# Fitting a nanobody to a plasmid stabilization protein

The target was a plasmid stabilization system protein from candidate phyla bacteria, or possibly one domain of it: MRESKSVEYSNQFTKQLKKASIKIKKAFLRRRQLFIQNPQHPLLKNHSLVGELAGLSSFNVTGDWRAVFKEEINKITFVALGTHSQLYR

The starting binder was a 124-residue nanobody: QVQLVESGGGSVQAGGSLRLSCAASGSISSFLFMAWFRQAPGKGREGVAVINKSPNYADAVKGRFTISQDNAKNTLYLQMNSLKPEDTAMYYCAATKYLPLGGRLLLAESYQYWGQGTQVTVSS

Structure prediction before any mutation:
């Protein structure tokens, strides 16, 4: 429970975050902190992805923006950031 | 620099089996997705199978082919059973560290790293 996982960011995610508006950057940081403290918090709508994206998960950042991540035993890697339509189409 | 090397191709009669291997120079756990593609003469590269946690297959091979990986051996596999003449192609191993935005994982444009291929020939 109190044991933290390491958090990593893919190059793709980092570029997407750098391009995002300040509103989205701040929202992501708040939701990441919430995710670290309580990954099942209702605001996150954290869920596993299906189909070809099985093995990845996402949580809500704000509006239709999502953060996509891969969760391993000791590590979370954020792999993509974008709107629902940008990520999934 | 990442290098992918396929092996295990060859000639078999229809109904036969082959197992392809793809050895990676770096850790395969660093990839987000790995896949097998194939290219028949006069055609483009088409996706065959992709794996992350769960496999996904092209309809043409579903139930006959199995993709798997062994992280300890740093190797991706494709078990091909019930082979048909239409499976004749050059088979390629592919990998990516990126999530393809709006794209499909069985599309060649979604992959950054490619092997040189191994030939599979299925005679009737």

Residues are numbered sequentially along each chain, without an antibody numbering scheme. Nobody measured binding here, and every structure and outcome came from a prediction model.

The site took in a target loop running from L49 to L56, strand residues V68, K70, V79 and A80, helical Q12, and the end of the chain from Q86 to R89. At the start, the binder's L32 in CDR1 rested against target V79. In CDR2, N52 hydrogen bonded to the target's K70 and A54 backbone, while K53 and N56 lay against its G55 and E52. In CDR3, Y98, L99, L101 and L105 met the target's Q12, A80, L87 and E52 respectively, with L99 and L105 also making backbone hydrogen bonds to Q12 and E52.

## CDR3 and the surface around target A80

The first variant carried F33S/L99D, and honestly, it looked like a big step backward in the prediction. The model could no longer place the binder with confidence. Binder F33, in CDR1, had only grazed the target's E52, L53 and L56, while L99 had leaned on A80. Aspartate is costly to bury against a nonpolar surface, and serine removes an aromatic ring that may have supported the binder's own loops. Either could have been responsible.

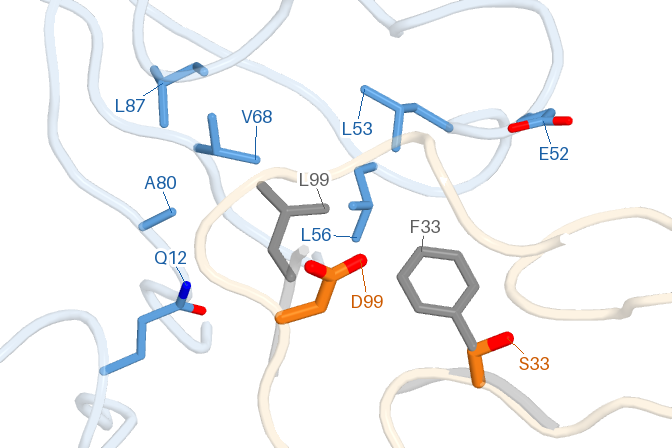
L99D and F33S laid onto the earlier design's pose near target Q12, L53, L56 and A80, with old side chains gray, new ones orange and target residues blue. Dashes in these pictures mark polar contacts in a single prediction; a bond that most other predictions lack is treated as absent in the text.

With N52L/L99R on the binder, predicted affinity fell far below that of the best design so far, still the starting one. Again no reliable pose emerged. A leucine side chain at 52 cannot make the hydrogen bonds that asparagine had made to target A54 and K70, and arginine at 99 brought a charge to a spot where a greasy residue had sat. The two effects could not be separated.

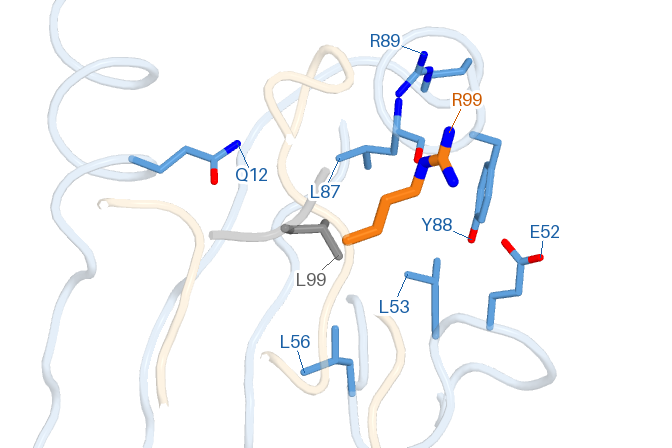
L99R near target Q12, L53, L56, L87 and Y88.

L99F/L105P was likely an improvement, according to the model, and became the best design so far. Binder F99 kept the backbone hydrogen bond to target Q12 and the contact with A80, and its ring also reached L53, L56, V68, L87 and Y88. Together these form a hydrophobic pocket, which phenylalanine appeared to fill more fully than leucine. Binder P105, having no backbone NH, gave up the hydrogen bond to target E52 but nestled against both E52 and L53.

The neighbors shifted too. Binder F33 settled against target L56, P100 met L53, and G103 formed a backbone-to-backbone hydrogen bond with L87. Meanwhile binder N52 lost its bond to target A54, and L101 left L87. The filled pocket is a tempting explanation, though the proline may have shared in the gain.

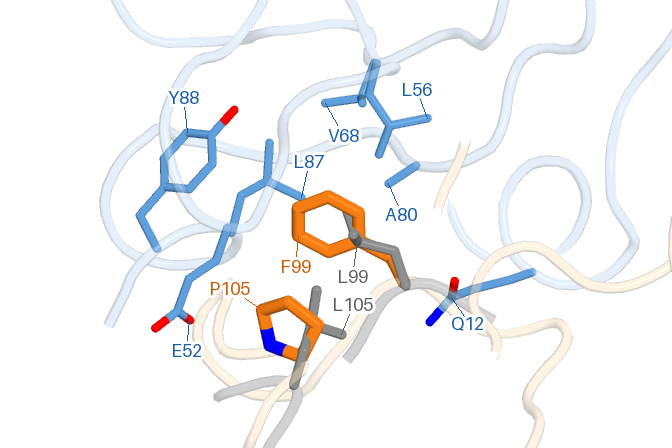
L99F and L105P among target Q12, E52, L56, V68, A80, L87 and Y88.

F33Y/N56R/F99I rendered the binder far less potent in the prediction, leaving it without a trustworthy pose. Binder F33 had been lying against target L53 and L56, where tyrosine's hydroxyl might have found no partner. Binder N56 had touched target E52 and hydrogen bonded to the G51 backbone, a job the much longer arginine might not do. Isoleucine at 99 stayed hydrophobic but replaced the broad ring with a side chain that branches close to the backbone. Any of these could have hurt.

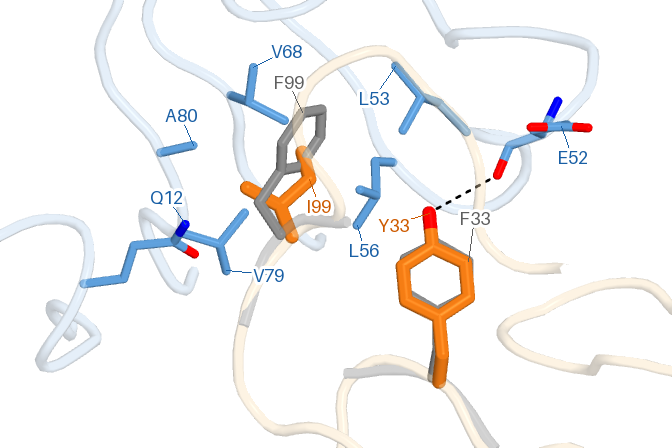
F99I and F33Y near target Q12, L53, L56, V68 and A80.

## CDR2, CDR3 and the target's E52 loop

K53R, in CDR2, honestly looked like a wash in the model and was not kept. Lysine had rested on target G55, whereas arginine only brushed A54, G55 and E71. The replacement preserved the positive charge but formed no salt bridge with E71, so it seemed to offer nothing new.

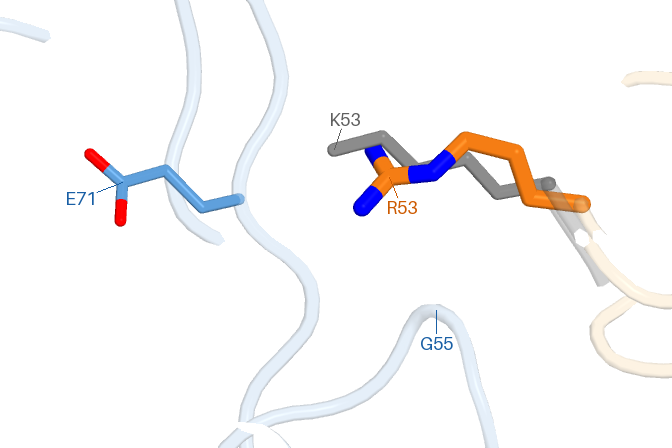
K53R beside target G55 and E71.

The Y98L/P105K variant had much lower predicted affinity than the best design so far. Leucine at 98 still touched target Q12, as tyrosine had. Lysine at 105 regained a backbone hydrogen bond to target E52, but lost proline's snug fit against E52 and L53 and made no salt bridge. Binder N52 also let go of target K70, and binder L106 came away from E52. Proline may have been holding this stretch of CDR3 in a useful shape, although the replacement at 98 could also have contributed.

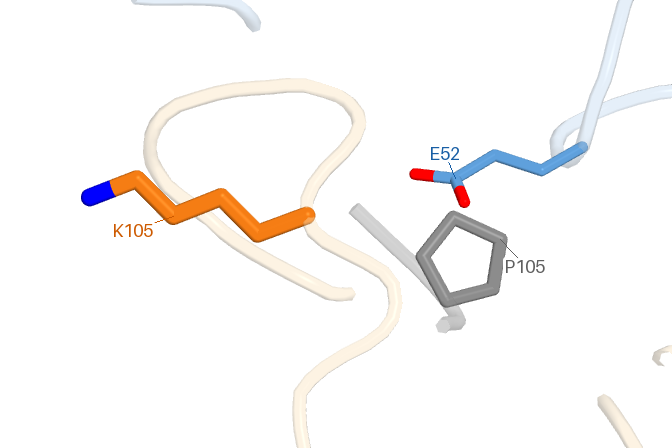
P105K at target E52, with the old binder laid onto the new pose.

N52L/F99N/L106W was likely a major setback, and the model found no convincing way to seat it. Leucine at 52 could not keep the hydrogen bond to target K70, asparagine put a small polar group where F99 had filled the hydrophobic pocket, and tryptophan added bulk where L106 had touched target E52. The pocket was a natural suspect, but this variant could not single it out.

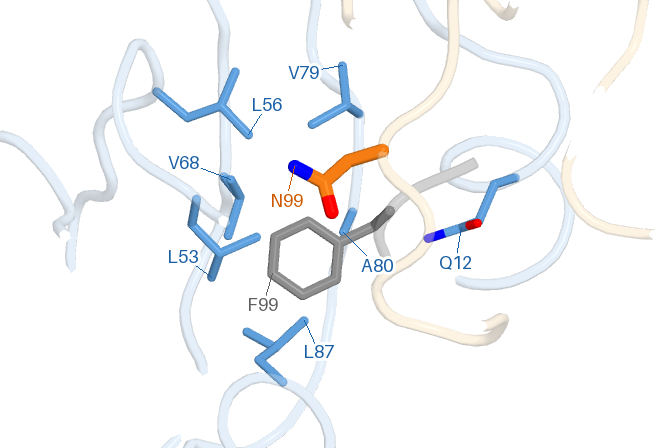
F99N among target Q12, L53, L56, V68, A80 and L87.

F99V by itself rendered the binder much less potent, as modelled. The complex lost any dependable pose, and this time a single replacement was responsible. Valine is hydrophobic, but it is short and probably could not span the space between target L53, L56, V68, A80, L87 and Y88. Since leucine had supported a pose in the starting design, an aromatic ring did not seem strictly necessary. The position appeared to need a nonpolar side chain with enough reach and a suitable shape.

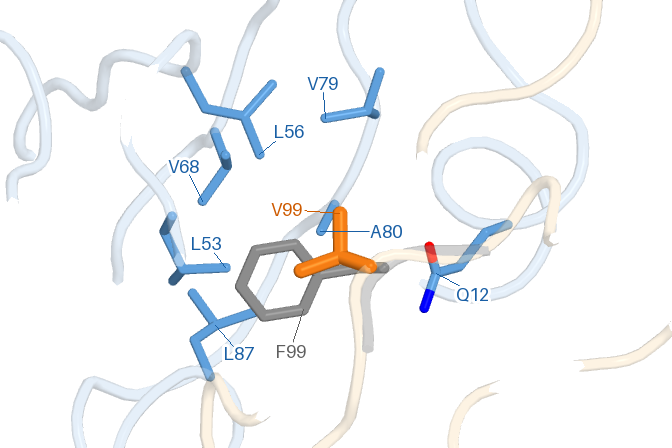
F99V among target Q12, L53, L56, V68, A80 and L87.

The L106R mutant, in CDR3, honestly looked like an improvement in the prediction, and it became the best design so far. Leucine had simply lain against target E52. Arginine kept that contact and added a salt bridge to the glutamate. Its long stem can do some of leucine's work while its charged tip pairs with the acid, which probably explains the gain.

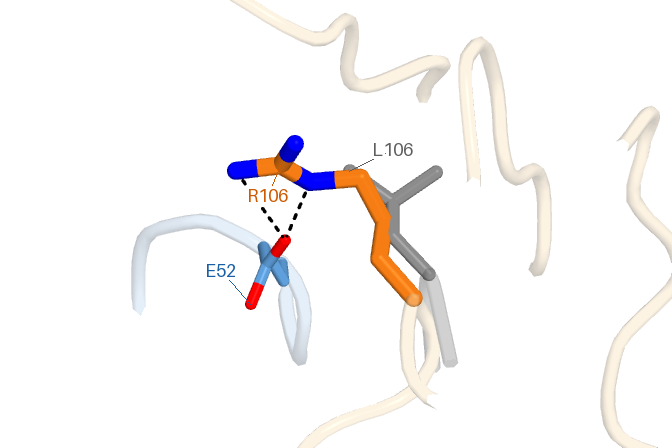
L106R beside target E52.

With N56H in CDR2, computed affinity roughly matched that of the best design so far, which stayed as it was. In that design, binder N56 touched target E52 but no longer bonded to G51. Histidine lay against both residues and hydrogen bonded to the G51 backbone. A small polar ring suits such an exposed stretch of main chain, yet the extra contacts brought no clear benefit.

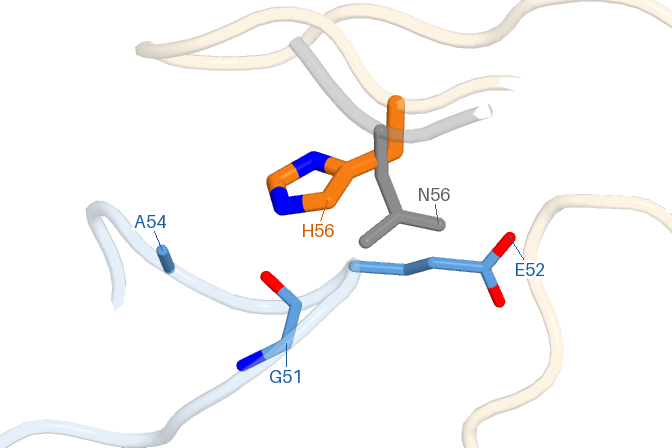
N56H near target G51, E52 and A54.

N52R/N56H/Y98D was likely an improvement in the model's view, and all three replacements were carried forward. Binder N52 had by then been only skimming the target. Arginine stretched along target G55 and L56 and hydrogen bonded to the backbone of A54 and G55, despite coming close to the positive charge of K70. Binder H56 again engaged target G51 and E52, and D98 touched Q12 as tyrosine had.

Elsewhere, binder L32, V50 and K53 gained contacts with target L56, E52 and A54 respectively. Binder P105 slipped off L53, and R106 kept its salt bridge but no longer lay snugly against E52. Since N56H alone had made little difference, the gain may have come from the other replacements or from the combination.

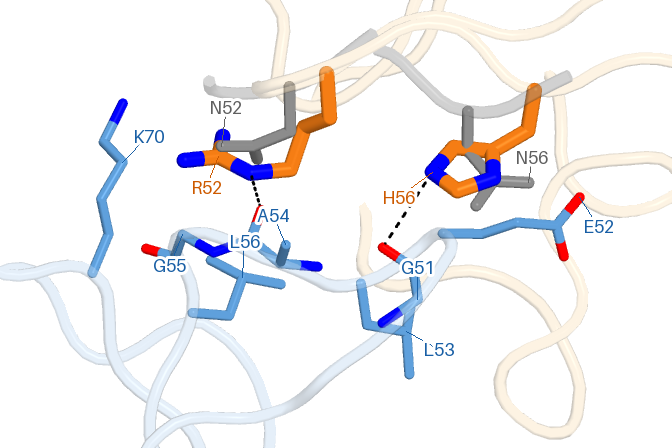
N52R and N56H along the target loop from G51 to L56, with target K70 nearby.

## From target Q12 to the end of the chain

D98N/G103D/P105K rendered the binder far less potent by prediction, and its placement became uncertain. Asparagine was a mild change from the D98 that touched target Q12. Binder G103, however, had made a backbone hydrogen bond with target L87, and glycine can adopt bends that aspartate finds difficult. The proline against target E52 was gone as well. A disturbed CDR3 shape is a plausible cause, though no one replacement could be blamed.

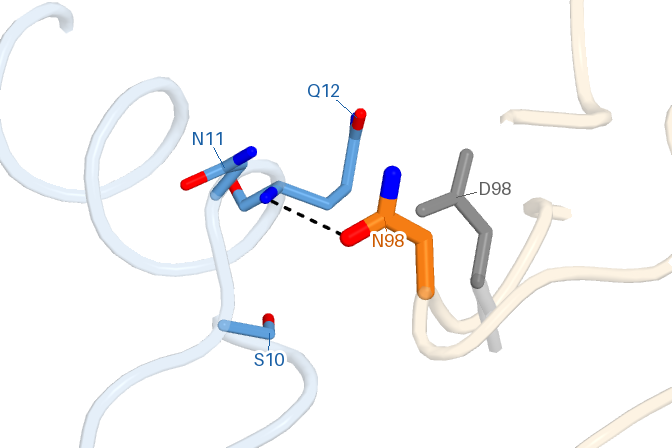
D98N near target S10, N11 and Q12.

Honestly, D98Y/F99G/P100G looked like a long step backward in the model, which settled on no credible pose. Tyrosine at 98 had been compatible with earlier designs, so the glycines were the likelier cause. They removed the ring from the hydrophobic pocket and the proline that touched target L53, and two glycines in a row probably made the loop much floppier.

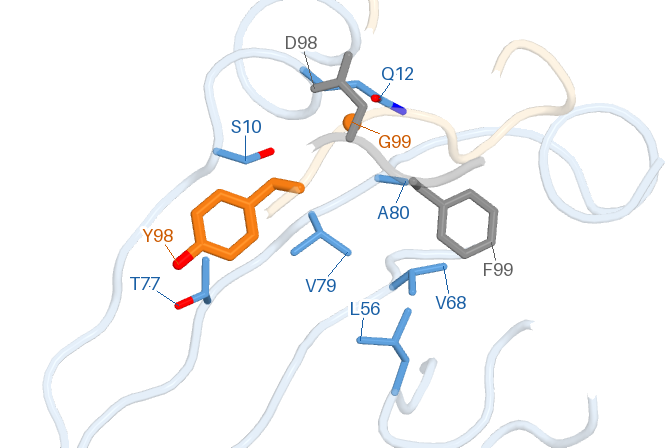
F99G and D98Y near target Q12, L56, V68, V79 and A80.

With L32I in CDR1, predicted affinity decreased relative to the best design so far. Isoleucine touched target L56 and V79 just as leucine had, but binder F33 traded its contact with L56 for one with E52, and binder V50 lost hold of E52. Moving the branch point toward the backbone may have nudged these neighbors, so even a swap between isomers had a cost.

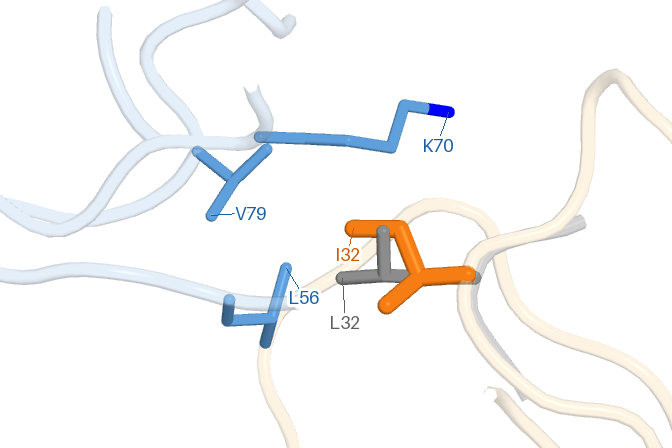
L32I beside target L56, K70 and V79.

L101F was likely a wash, going by the prediction, and was not adopted. Binder L101 had only a glancing contact with target R89, and phenylalanine found no lasting partner. A bigger hydrophobic side chain apparently had little to offer at this edge of the interface.

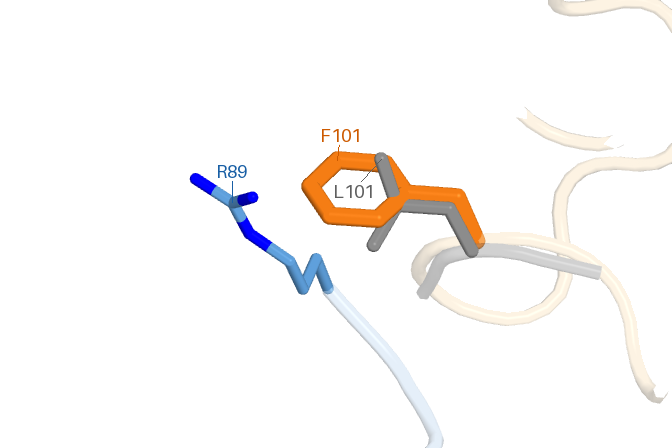
L101F near target R89.

R52N/R104L rendered the binder neither more nor less potent in the model, so both arginines stayed. Asparagine at 52 kept a hydrogen bond to the target's A54 backbone, losing the other contacts with G55 and L56 but also the like-charge encounter with K70. Leucine at 104, in CDR3, settled against target R89, which arginine had hardly reached. Binder P105 and R106 regained their close fit with target L53 and E52. Gains and losses may have cancelled, or arginine at 52 may never have been essential.

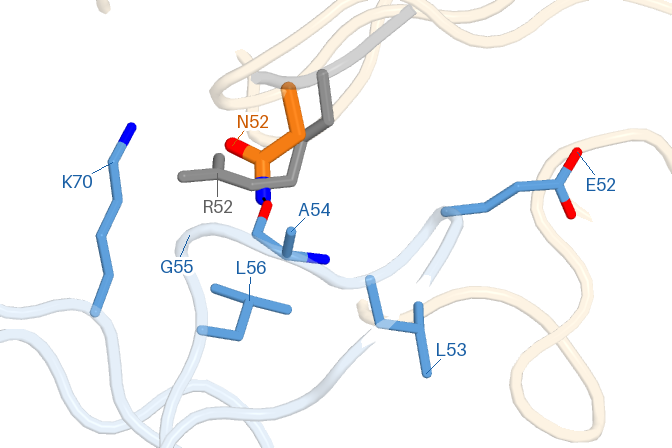
R52N near target A54, G55, L56 and K70.

G102R honestly looked like a wash too, as computed, and glycine was retained. Binder G102 had formed a backbone-to-backbone hydrogen bond with target R89. Arginine also bonded to the R89 backbone and lay against that residue. The position evidently had room for a long side chain, but the added contact gave no clear advantage.

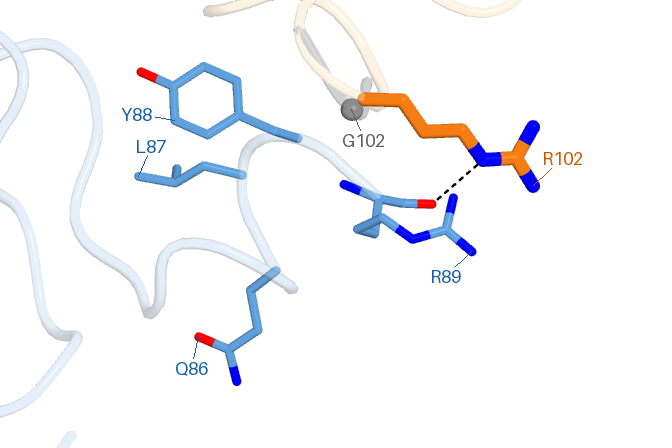
G102R beside target Q86, L87, Y88 and R89.

## The interface as a whole

The best design overall came from the N52R/N56H/Y98D variant, which also carried L99F, L105P and L106R. It had a confidently modelled interface and was predicted to bind far better than the start.

Its sequence was: QVQLVESGGGSVQAGGSLRLSCAASGSISSFLFMAWFRQAPGKGREGVAVIRKSPHYADAVKGRFTISQDNAKNTLYLQMNSLKPEDTAMYYCAATKDFPLGGRPRLAESYQYWGQGTQVTVSS

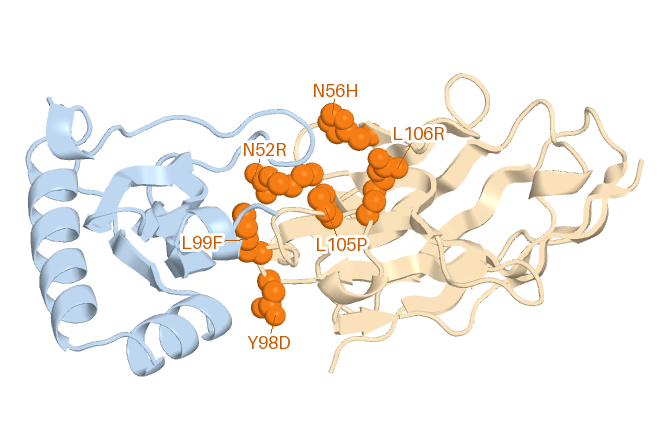
The final complex, with the target pale blue, the binder pale orange and side chains that differ from the start shown as orange spheres.

For this target, the predictions favor a large hydrophobic side chain at binder position 99, with phenylalanine the best supported choice for the pocket formed by target L53, L56, V68, A80, L87 and Y88. Binder L32, F33 and P100 extend that nonpolar contact across target V79, L56 and L53. At target E52, they favor arginine at 106 for the salt bridge, alongside proline at 105.

The remaining contacts rely heavily on main chain. Polar side chains at binder 52 and 56 can bond to the backbone of the target's G51 to G55 stretch, with either arginine or asparagine workable at 52. The backbones of binder F99, G102 and G103 hold target Q12, R89 and L87. Extra bulk at binder 53, 101 or 102 brought no predicted benefit.

The clearest things to avoid are valine at 99 and isoleucine at 32, each of which lowered predicted binding on its own. Polar or charged residues, glycine or isoleucine at 99, replacements of F33 or G103, leucine at 52 and lysine at 105 also look risky, though they were only seen in combinations.